# Side-chain swaps in a nanobody against a HIT family protein

The target is a histidine triad (HIT) family protein from Campylobacterales, possibly a single domain of it. The binder is a nanobody of 119 residues.

Target sequence: MIFEDEFIKIELENSEIPWVKIFTKKEYKELSDCDESTRKRLFEAAFIVEKTMLEFYNPDKINWASFANYVPKVHIHIQARFKDDSFFPESMWGVRQRDGAKRELEIDKYIKFLKEKLY

Starting nanobody: EVQLVESGGGLVQPGGSLTLSCAASGSKYILDIMAWYRQAPGKKRELVAGIFIDGRTQYMDSVKGRFTISRDNAKNSVYLQMNSLRAEDTAVYYCAAELILDDVLYEYWGQGTLVTVSS

Predicted complex (target, then binder):
């Protein structure tokens, strides 16, 4: 867990690419089940993550995903994708396309940058 | 522990055929994706063909029409029928599998089986 407030928790996924997960603190089955305050904060945080990833990593694409089939608790994946990552143009859950480029993510520096924008 | 064991490699003349087989053991689950990769001497490993749990397939362009991937979900096994083999198909062929649990992708790799196409 890298950030927590009244409505959300943010976790880092260990990966070759920058990848965070944003959870609601209260458990909801679907995004539309979220109360208004939680939904507003969830999407606000997701946009902040996207914008900070764009600025810090200059990726080729940002991916958003919300599945929760195995963990039936609303969360949003935000991923910085590169044309030379292992899976592009497939999702990170698709068929591996190549041995992806090795990147120094400087993840600790990114997390500090992100948290400044979250509060 | 999930283990993948390849078989069926060998020496074959150009225009010939081989069938590669790969069996997965130690998994409680049907594997979500199974695939064949190959690595020729001095080259990067590349995806040859992949097959999803529902039977959808992907192929690299150079093998379309010559190779056919198939799977047996009950056995967690994947097969590669290689027809009209060419010298450029010479490589070590690796079986790989992916399992998706709780939005986490787990990858498994076999030891490889050598295919030599020699005139």
């Amino acid at each position: 867990m890298i950030f927590e407030d009244e409505f959300i928790k943010i976790e880092l996924e260990n990966s070759e690419i920058p990848w965070v997960k944003i959870f609601t603190k209260k458990e909801y089955k679907e995004l539309s089940d979220c109360d208004e305050s939680t939904r507003k904060r969830l999407f606000e945080a997701a946009f902040i993550v996207e914008k900070t990833m764009l600025e810090f990593y200059n990726p080729d694409k940002i991916n958003w995903a919300s599945f929760a089939n195995y963990v039936p608790k609303v969360h949003i994946h935000i991923q910085a994708r590169f044309k030379d990552d292992s899976f592009f143009p497939e999702s990170m859950w698709g068929v591996r396309q190549r041995d992806g480029a090795k990147r120094e993510l400087e993840i600790d520096k990114y997390i500090k940058f992100l948290k400044e924008k979250l509060y | 522990e999930v283990q993948l064991v390849e078989s069926g490699g060998g020496l074959v003349q150009p225009g010939g055929s081989l069938t590669l087989s790969c069996a997965a053991s130690g998994s409680k689950y049907i594997l979500d994706i199974m695939a064949w990769y190959r690595q020729a001497p001095g080259k990067k490993r590349e995806l040859v063909a992949g097959i999803f749990i529902d039977g959808r397939t992907q192929y690299m362009d150079s093998v379309k029409g010559r190779f056919t991937i198939s799977r047996d979900n009950a056995k967690n096994s994947v097969y590669l029928q290689m027809n009209s083999l060419r010298a450029e198909d010479t490589a070590v062929y690796y079986c790989a599998a992916e399992l998706i649990l709780d939005d986490v992708l787990y990858e498994y790799w076999g030891q490889g089986t050598l295919v030599t196409v020699s005139s």

The site consists mostly of loops: target residues F67 to V71, F87, E90 and M92 to D99, joined by H75 and H77 from a strand. The nanobody meets it with its three variable loops (CDR1, CDR2 and CDR3) and part of its framework. Numbering is sequential along each chain and follows no antibody scheme.

All structures and outcomes here are computed predictions, and none was measured in an experiment. Each variant makes one swap in the current lead, the best design so far, and is compared with it.

## E107G

Q: What happens when glycine replaces E107 in the nanobody's CDR3?

A: E107G is expected to be a much weaker binder. The glutamate forms a salt bridge with target R96, whereas the variant cannot be placed reliably on the target. Loss of the charge pair is a likely cause, though glycine may also loosen the loop.

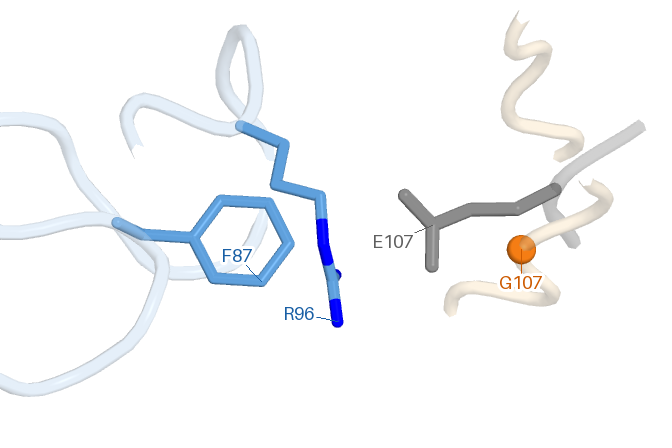
E107G near target F87 and R96, with the old side chain in gray, the new one in orange and target residues in blue. These views use one predicted model apiece and draw its polar contacts as dashes; the text counts only contacts that most of the models share.

## D32I

Q: How does the nanobody fare with isoleucine in place of D32 in CDR1?

A: D32I is predicted to impair binding severely. The aspartate has no steady contact with the target, yet the variant has no dependable binding position. The contacts do not explain this, though D32 might help shape its own loop.

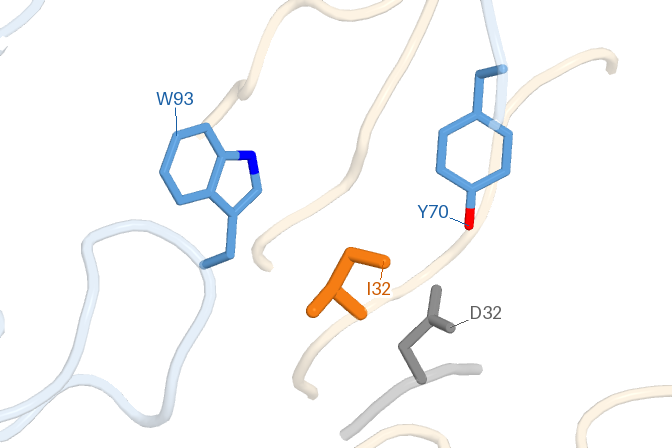
D32I with target Y70 and W93.

## E107I

Q: What does a branched, nonpolar side chain do at binder position 107?

A: E107I is predicted to impair binding greatly. Isoleucine cannot reproduce the salt bridge to target R96, and no convincing complex emerges. Since it supplies bulk that glycine lacks, filling the space seems to be no substitute for charge.

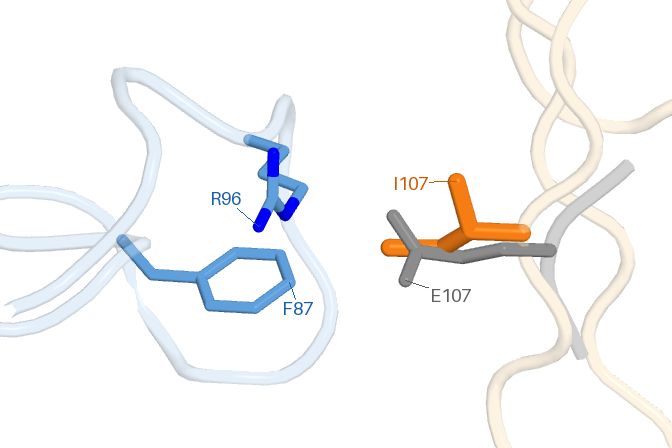
E107I beside target F87 and R96.

## I33P

Q: What follows from putting proline at I33 in CDR1?

A: A much weaker binder is expected from I33P. Isoleucine rests against target G94 and V95, while proline reaches only V95. Binder Q58 also loses its packing against target V95, and binder E98 its hydrogen bond to the backbone of target R96. Proline's rigid ring may therefore disturb the fit beyond its own position.

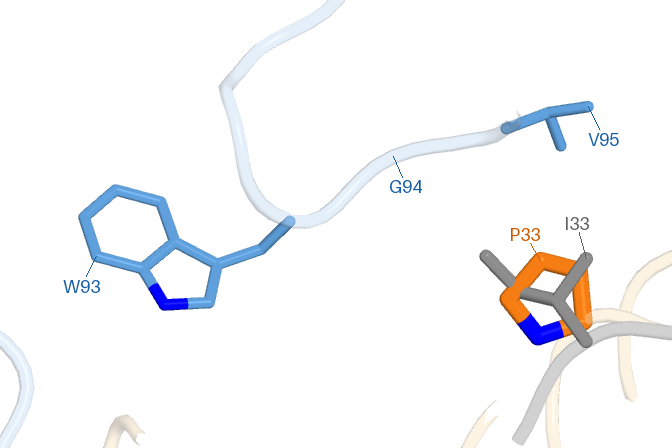
I33P with target W93, G94 and V95.

## F52R

Q: How does arginine compare with F52 in CDR2?

A: F52R is predicted to improve binding, and it becomes the current lead. Phenylalanine lies against target V95, whereas arginine forms a salt bridge with target E90. With that acid nearby, a positive side chain appears to be worth more than the nonpolar contact it replaces.

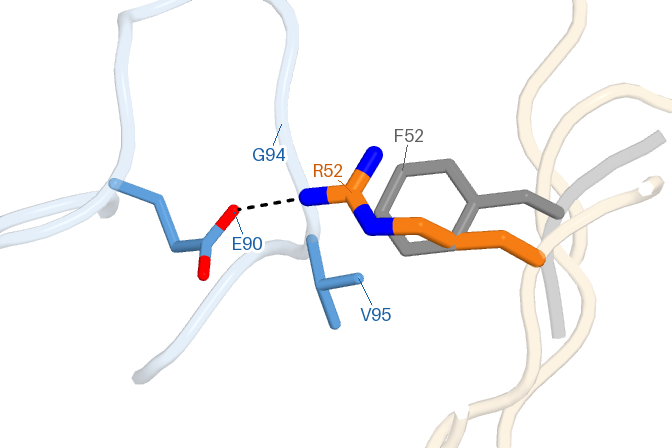
F52R with target E90, G94 and V95.

## L105I

Q: Does it matter if L105 in CDR3 becomes its isomer, isoleucine?

A: L105I is expected to be a far weaker binder. Leucine touches both F87 and W93 of the target, but isoleucine keeps only W93, and binder L47 loses contact with target Q97. Branching closer to the backbone probably gives the wrong shape for reaching the F87 ring.

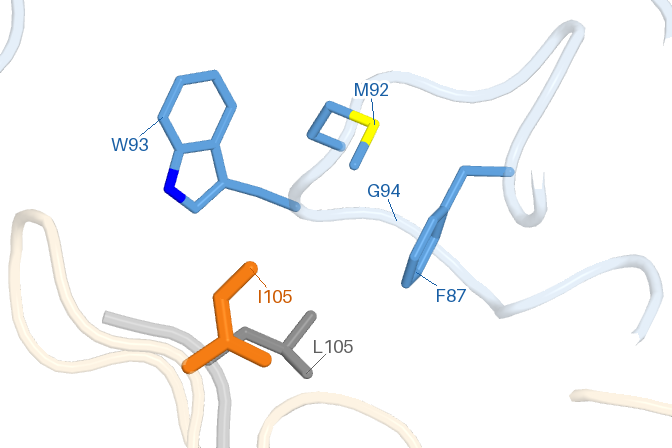
L105I among target F87, M92, W93 and G94.

## Q58Y

Q: What is the effect of tyrosine at Q58 in CDR2?

A: Q58Y is predicted to impair binding sharply. Glutamine hydrogen-bonds to target E90 and Q97 and leans on V95. With tyrosine, the nanobody's placement becomes uncertain. A large, stiff ring may be unable to serve both polar partners as the flexible amide does.

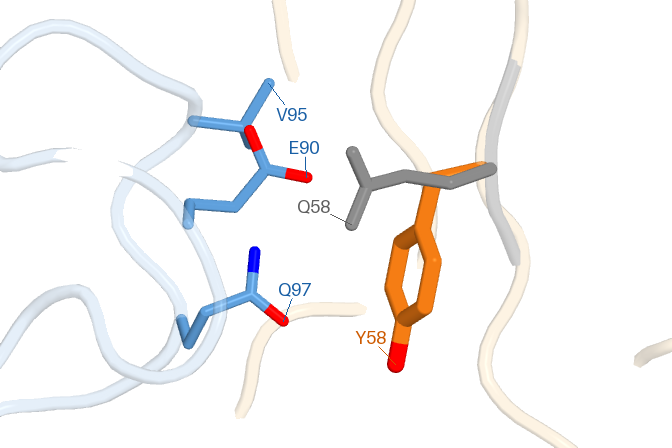
Q58Y laid onto the earlier design's pose, with target E90, V95 and Q97.

## I33V

Q: What if I33 in CDR1 is shortened by one carbon to valine?

A: I33V is expected to be a weaker binder. Valine keeps the contact with target V95 but loses the one with G94. Because glycine has no side chain to meet it halfway, isoleucine's extra reach may be what closes the gap.

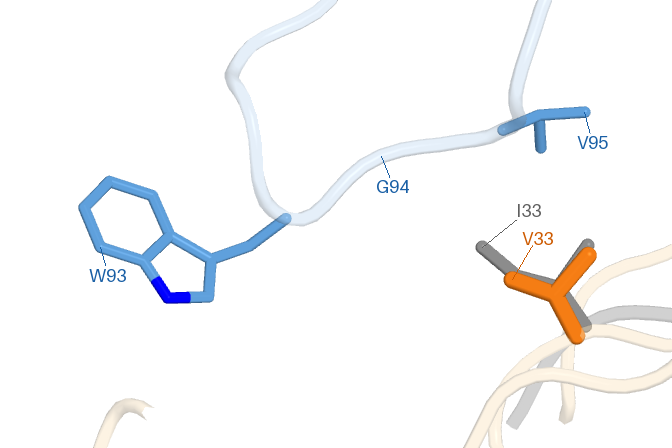
I33V next to target W93, G94 and V95.

## R52I

Q: How does isoleucine perform in place of R52 in CDR2?

A: R52I is predicted to impair binding greatly, so arginine stays. The salt bridge to target E90 is removed, and no trustworthy bound arrangement is found. A branched hydrocarbon offers that acid no partner, which may account for the result.

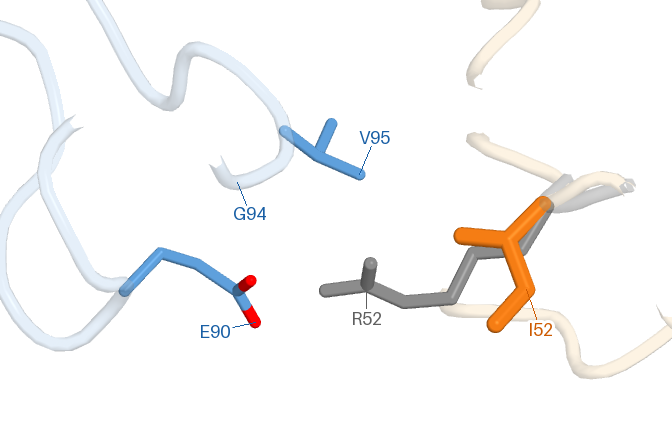
R52I overlaid on the earlier design's pose, with target E90, G94 and V95.

## D102H

Q: What happens when D102 in CDR3 becomes histidine?

A: The D102H variant is expected to be a much weaker binder. In the current lead, aspartate hydrogen-bonds to the backbone of target N69 and Y70 and sits against Y70. The variant cannot be positioned with confidence, perhaps because a ring fits poorly so close to this target loop.

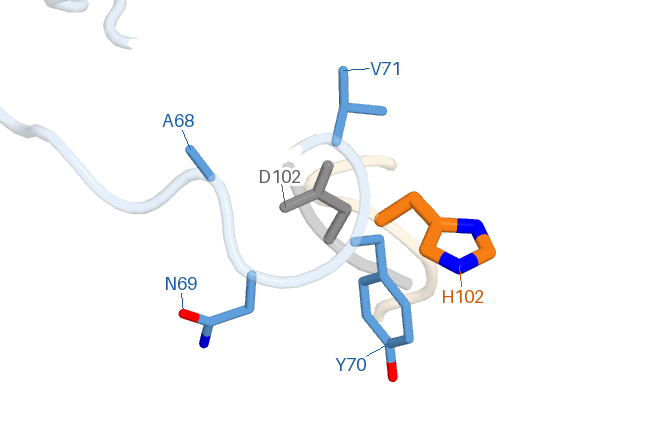
D102H laid onto the earlier design's pose, with target A68, N69, Y70 and V71.

## D102F

Q: And what does phenylalanine do at binder position 102?

A: D102F is predicted to impair binding. The ring still meets target Y70, but it cannot make aspartate's hydrogen bonds to the backbone of N69 and Y70. Added bulk, lost polar contacts or both could be responsible. The contacts do not show why histidine costs more.

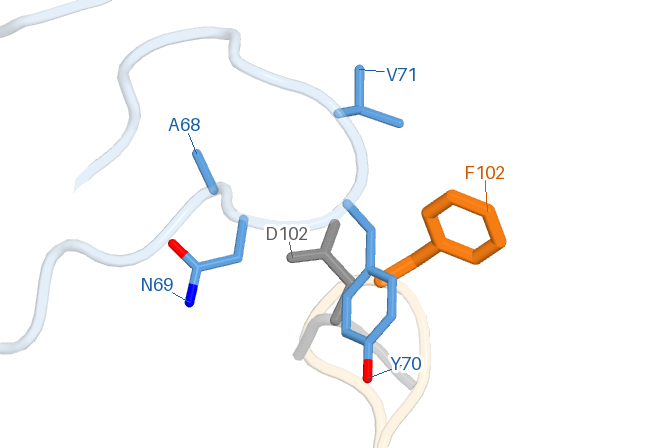
D102F with target A68, N69, Y70 and V71.

## E98Q

Q: What comes of exchanging the acid of E98 in CDR3 for an amide?

A: E98Q is expected to be a stronger binder, and the current lead becomes F52R/E98Q. Glutamine keeps the hydrogen bond to the backbone of target R96 and adds one to that of G94. An amide can donate as well as accept hydrogen bonds, which probably suits this exposed backbone. The gain comes even though binder L105 loses contact with target W93.

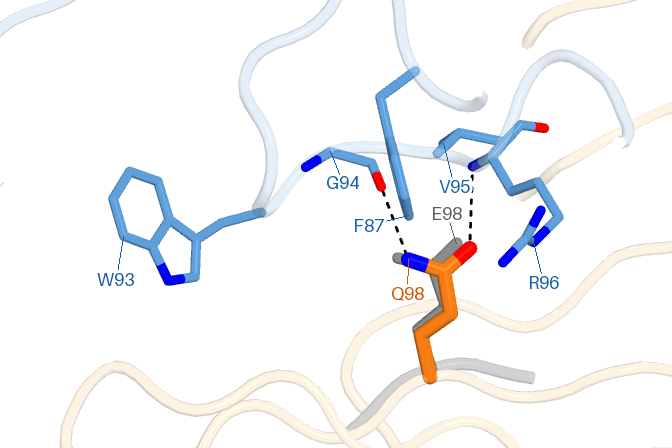
E98Q with target F87, W93, G94, V95 and R96.

## E107Y

Q: How does an aromatic tyrosine fare at E107 in CDR3?

A: E107Y is predicted to impair binding markedly. Where glutamate makes a salt bridge with target R96, tyrosine only grazes it. Aromatic rings can stack against arginine, but this one does not appear to do so.

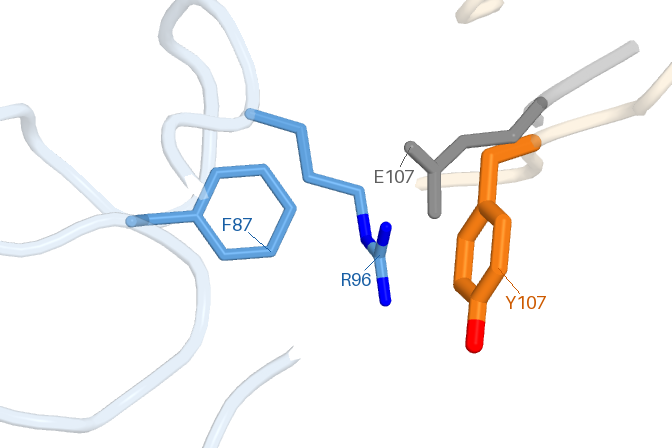
E107Y near target F87 and R96.

## E107S

Q: What about a small, polar serine at binder position 107?

A: A far weaker binder is expected from E107S. Serine gives up the salt bridge with target R96 and makes no lasting target contact, although binder L105 regains its packing against target W93. With four uncharged replacements faring badly, glutamate's charge and reach look like the important features.

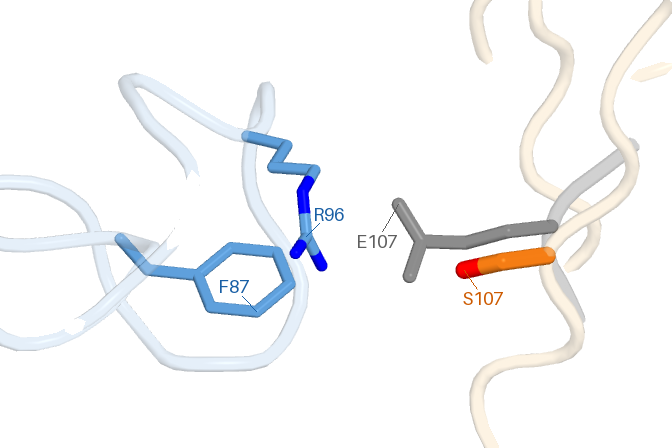
E107S with target F87 and R96.

## I33F

Q: What results from enlarging I33 in CDR1 to phenylalanine?

A: I33F is predicted to impair binding. The ring retains target V95 but loses G94. Binder L47 and Q58 also come away from target V95, and binder R52 loses its salt bridge with target E90, suggesting that the bulk shifts the interface. Proline, valine and phenylalanine all miss the G94 contact that isoleucine makes.

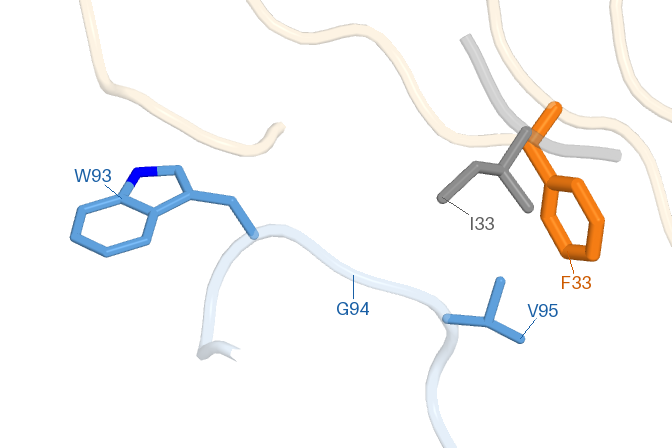
I33F beside target W93, G94 and V95.

## D102G

Q: What if glycine removes the side chain of D102 in CDR3?

A: D102G is predicted to leave binding about the same, and it is not carried forward. In the current lead, aspartate simply rests against target Y70. Glycine hardly reaches that residue, and binder D103 loses contact with target F67. Position 102 thus seems to tolerate losing its side chain better than gaining a ring, although the rings were tried in an earlier lead.

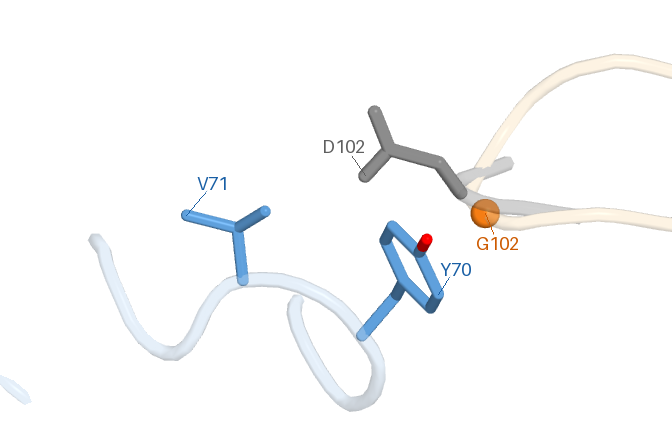
D102G with target Y70 and V71.

## D103E

Q: What does lengthening D103 in CDR3 to glutamate do?

A: D103E is predicted to improve binding, making F52R/E98Q/D103E the current lead. Like aspartate, glutamate packs against target F67 and H77, hydrogen-bonds to H75 and H77, and bonds through its own backbone to target W93. It also adds a hydrogen bond to the backbone of target A68. The extra carbon probably brings a further partner within reach without sacrificing the others.

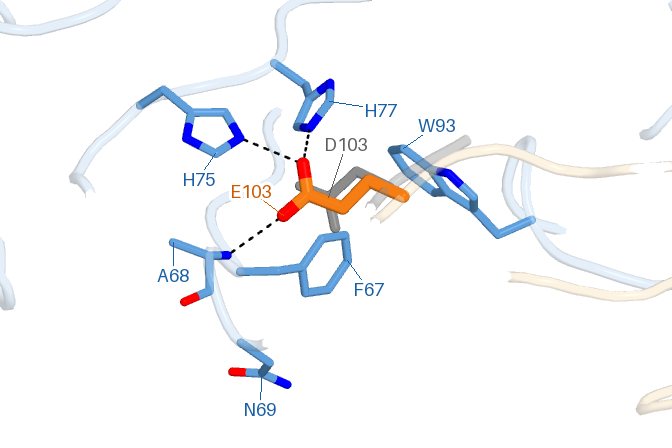
D103E among target F67, A68, N69, H75, H77 and W93.

## R52K

Q: How does lysine compare with R52 in CDR2?

A: R52K is expected to bind about as well, and the lead keeps arginine. Lysine only brushes target E90 and V95, where arginine forms a salt bridge with E90. This suggests that a positive charge near the acid matters more than a well-formed bridge.

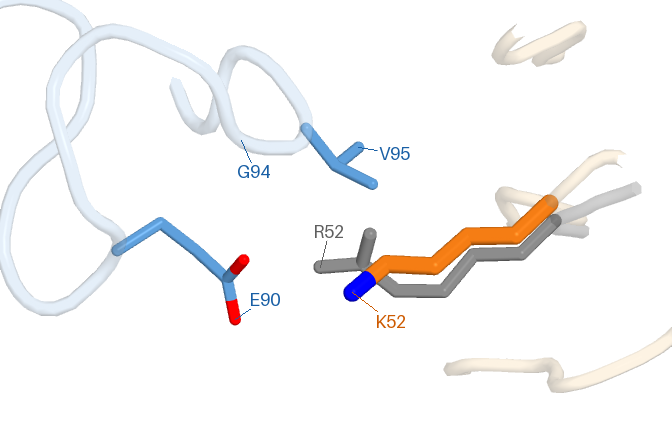
R52K with target E90, G94 and V95.

## K28T

Q: What is the effect of threonine at K28 in CDR1?

A: Predicted binding is essentially unchanged by K28T, and the swap is not kept. Neither side chain makes a steady target contact, which fits a position outside the interface.

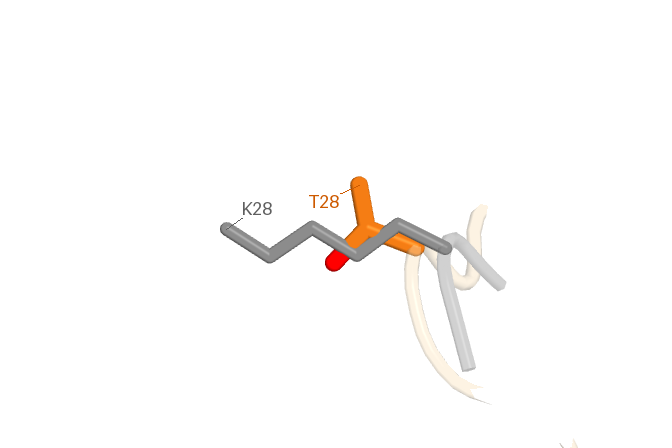
K28T, with no target residue close enough to be drawn.

## F52R/E98Q/D103E

The best design overall carries F52R/E98Q/D103E. It is expected to be a much stronger binder than the starting nanobody, and its interface is modelled with confidence.

Final nanobody: EVQLVESGGGLVQPGGSLTLSCAASGSKYILDIMAWYRQAPGKKRELVAGIRIDGRTQYMDSVKGRFTISRDNAKNSVYLQMNSLRAEDTAVYYCAAQLILDEVLYEYWGQGTLVTVSS

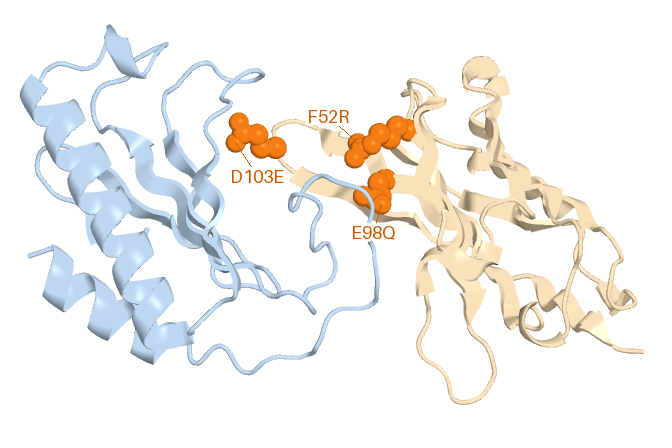
The whole final complex, with the target in pale blue, the binder in pale orange and the side chains of F52R/E98Q/D103E as orange spheres.

## What this target wants from a binder

The predictions favor a binder that surrounds target G94, V95 and R96. Binder E107 pairs with R96, while framework Y37 and W109 pack against it and Y37 hydrogen-bonds to its backbone. An amide at binder position 98 engages the backbone of both G94 and R96. Isoleucine at binder position 33 covers G94 and V95, and binder L47 and Q58 contact target V95 and Q97.

Around this core, they favor a positive side chain at binder position 52 near target E90, leucine at 105 against target F87, and glutamate at 103 to reach target H75, H77 and the A68 backbone. Framework R45 adds a salt bridge with target D99, though no framework position was varied.

The predictions argue against uncharged replacements for binder E107, rings at 58 or 102, nonpolar side chains at 52, and even modest changes of shape at 33 or 105. Binder D32 is also best kept, a reminder that a residue without steady target contacts is not always free to change.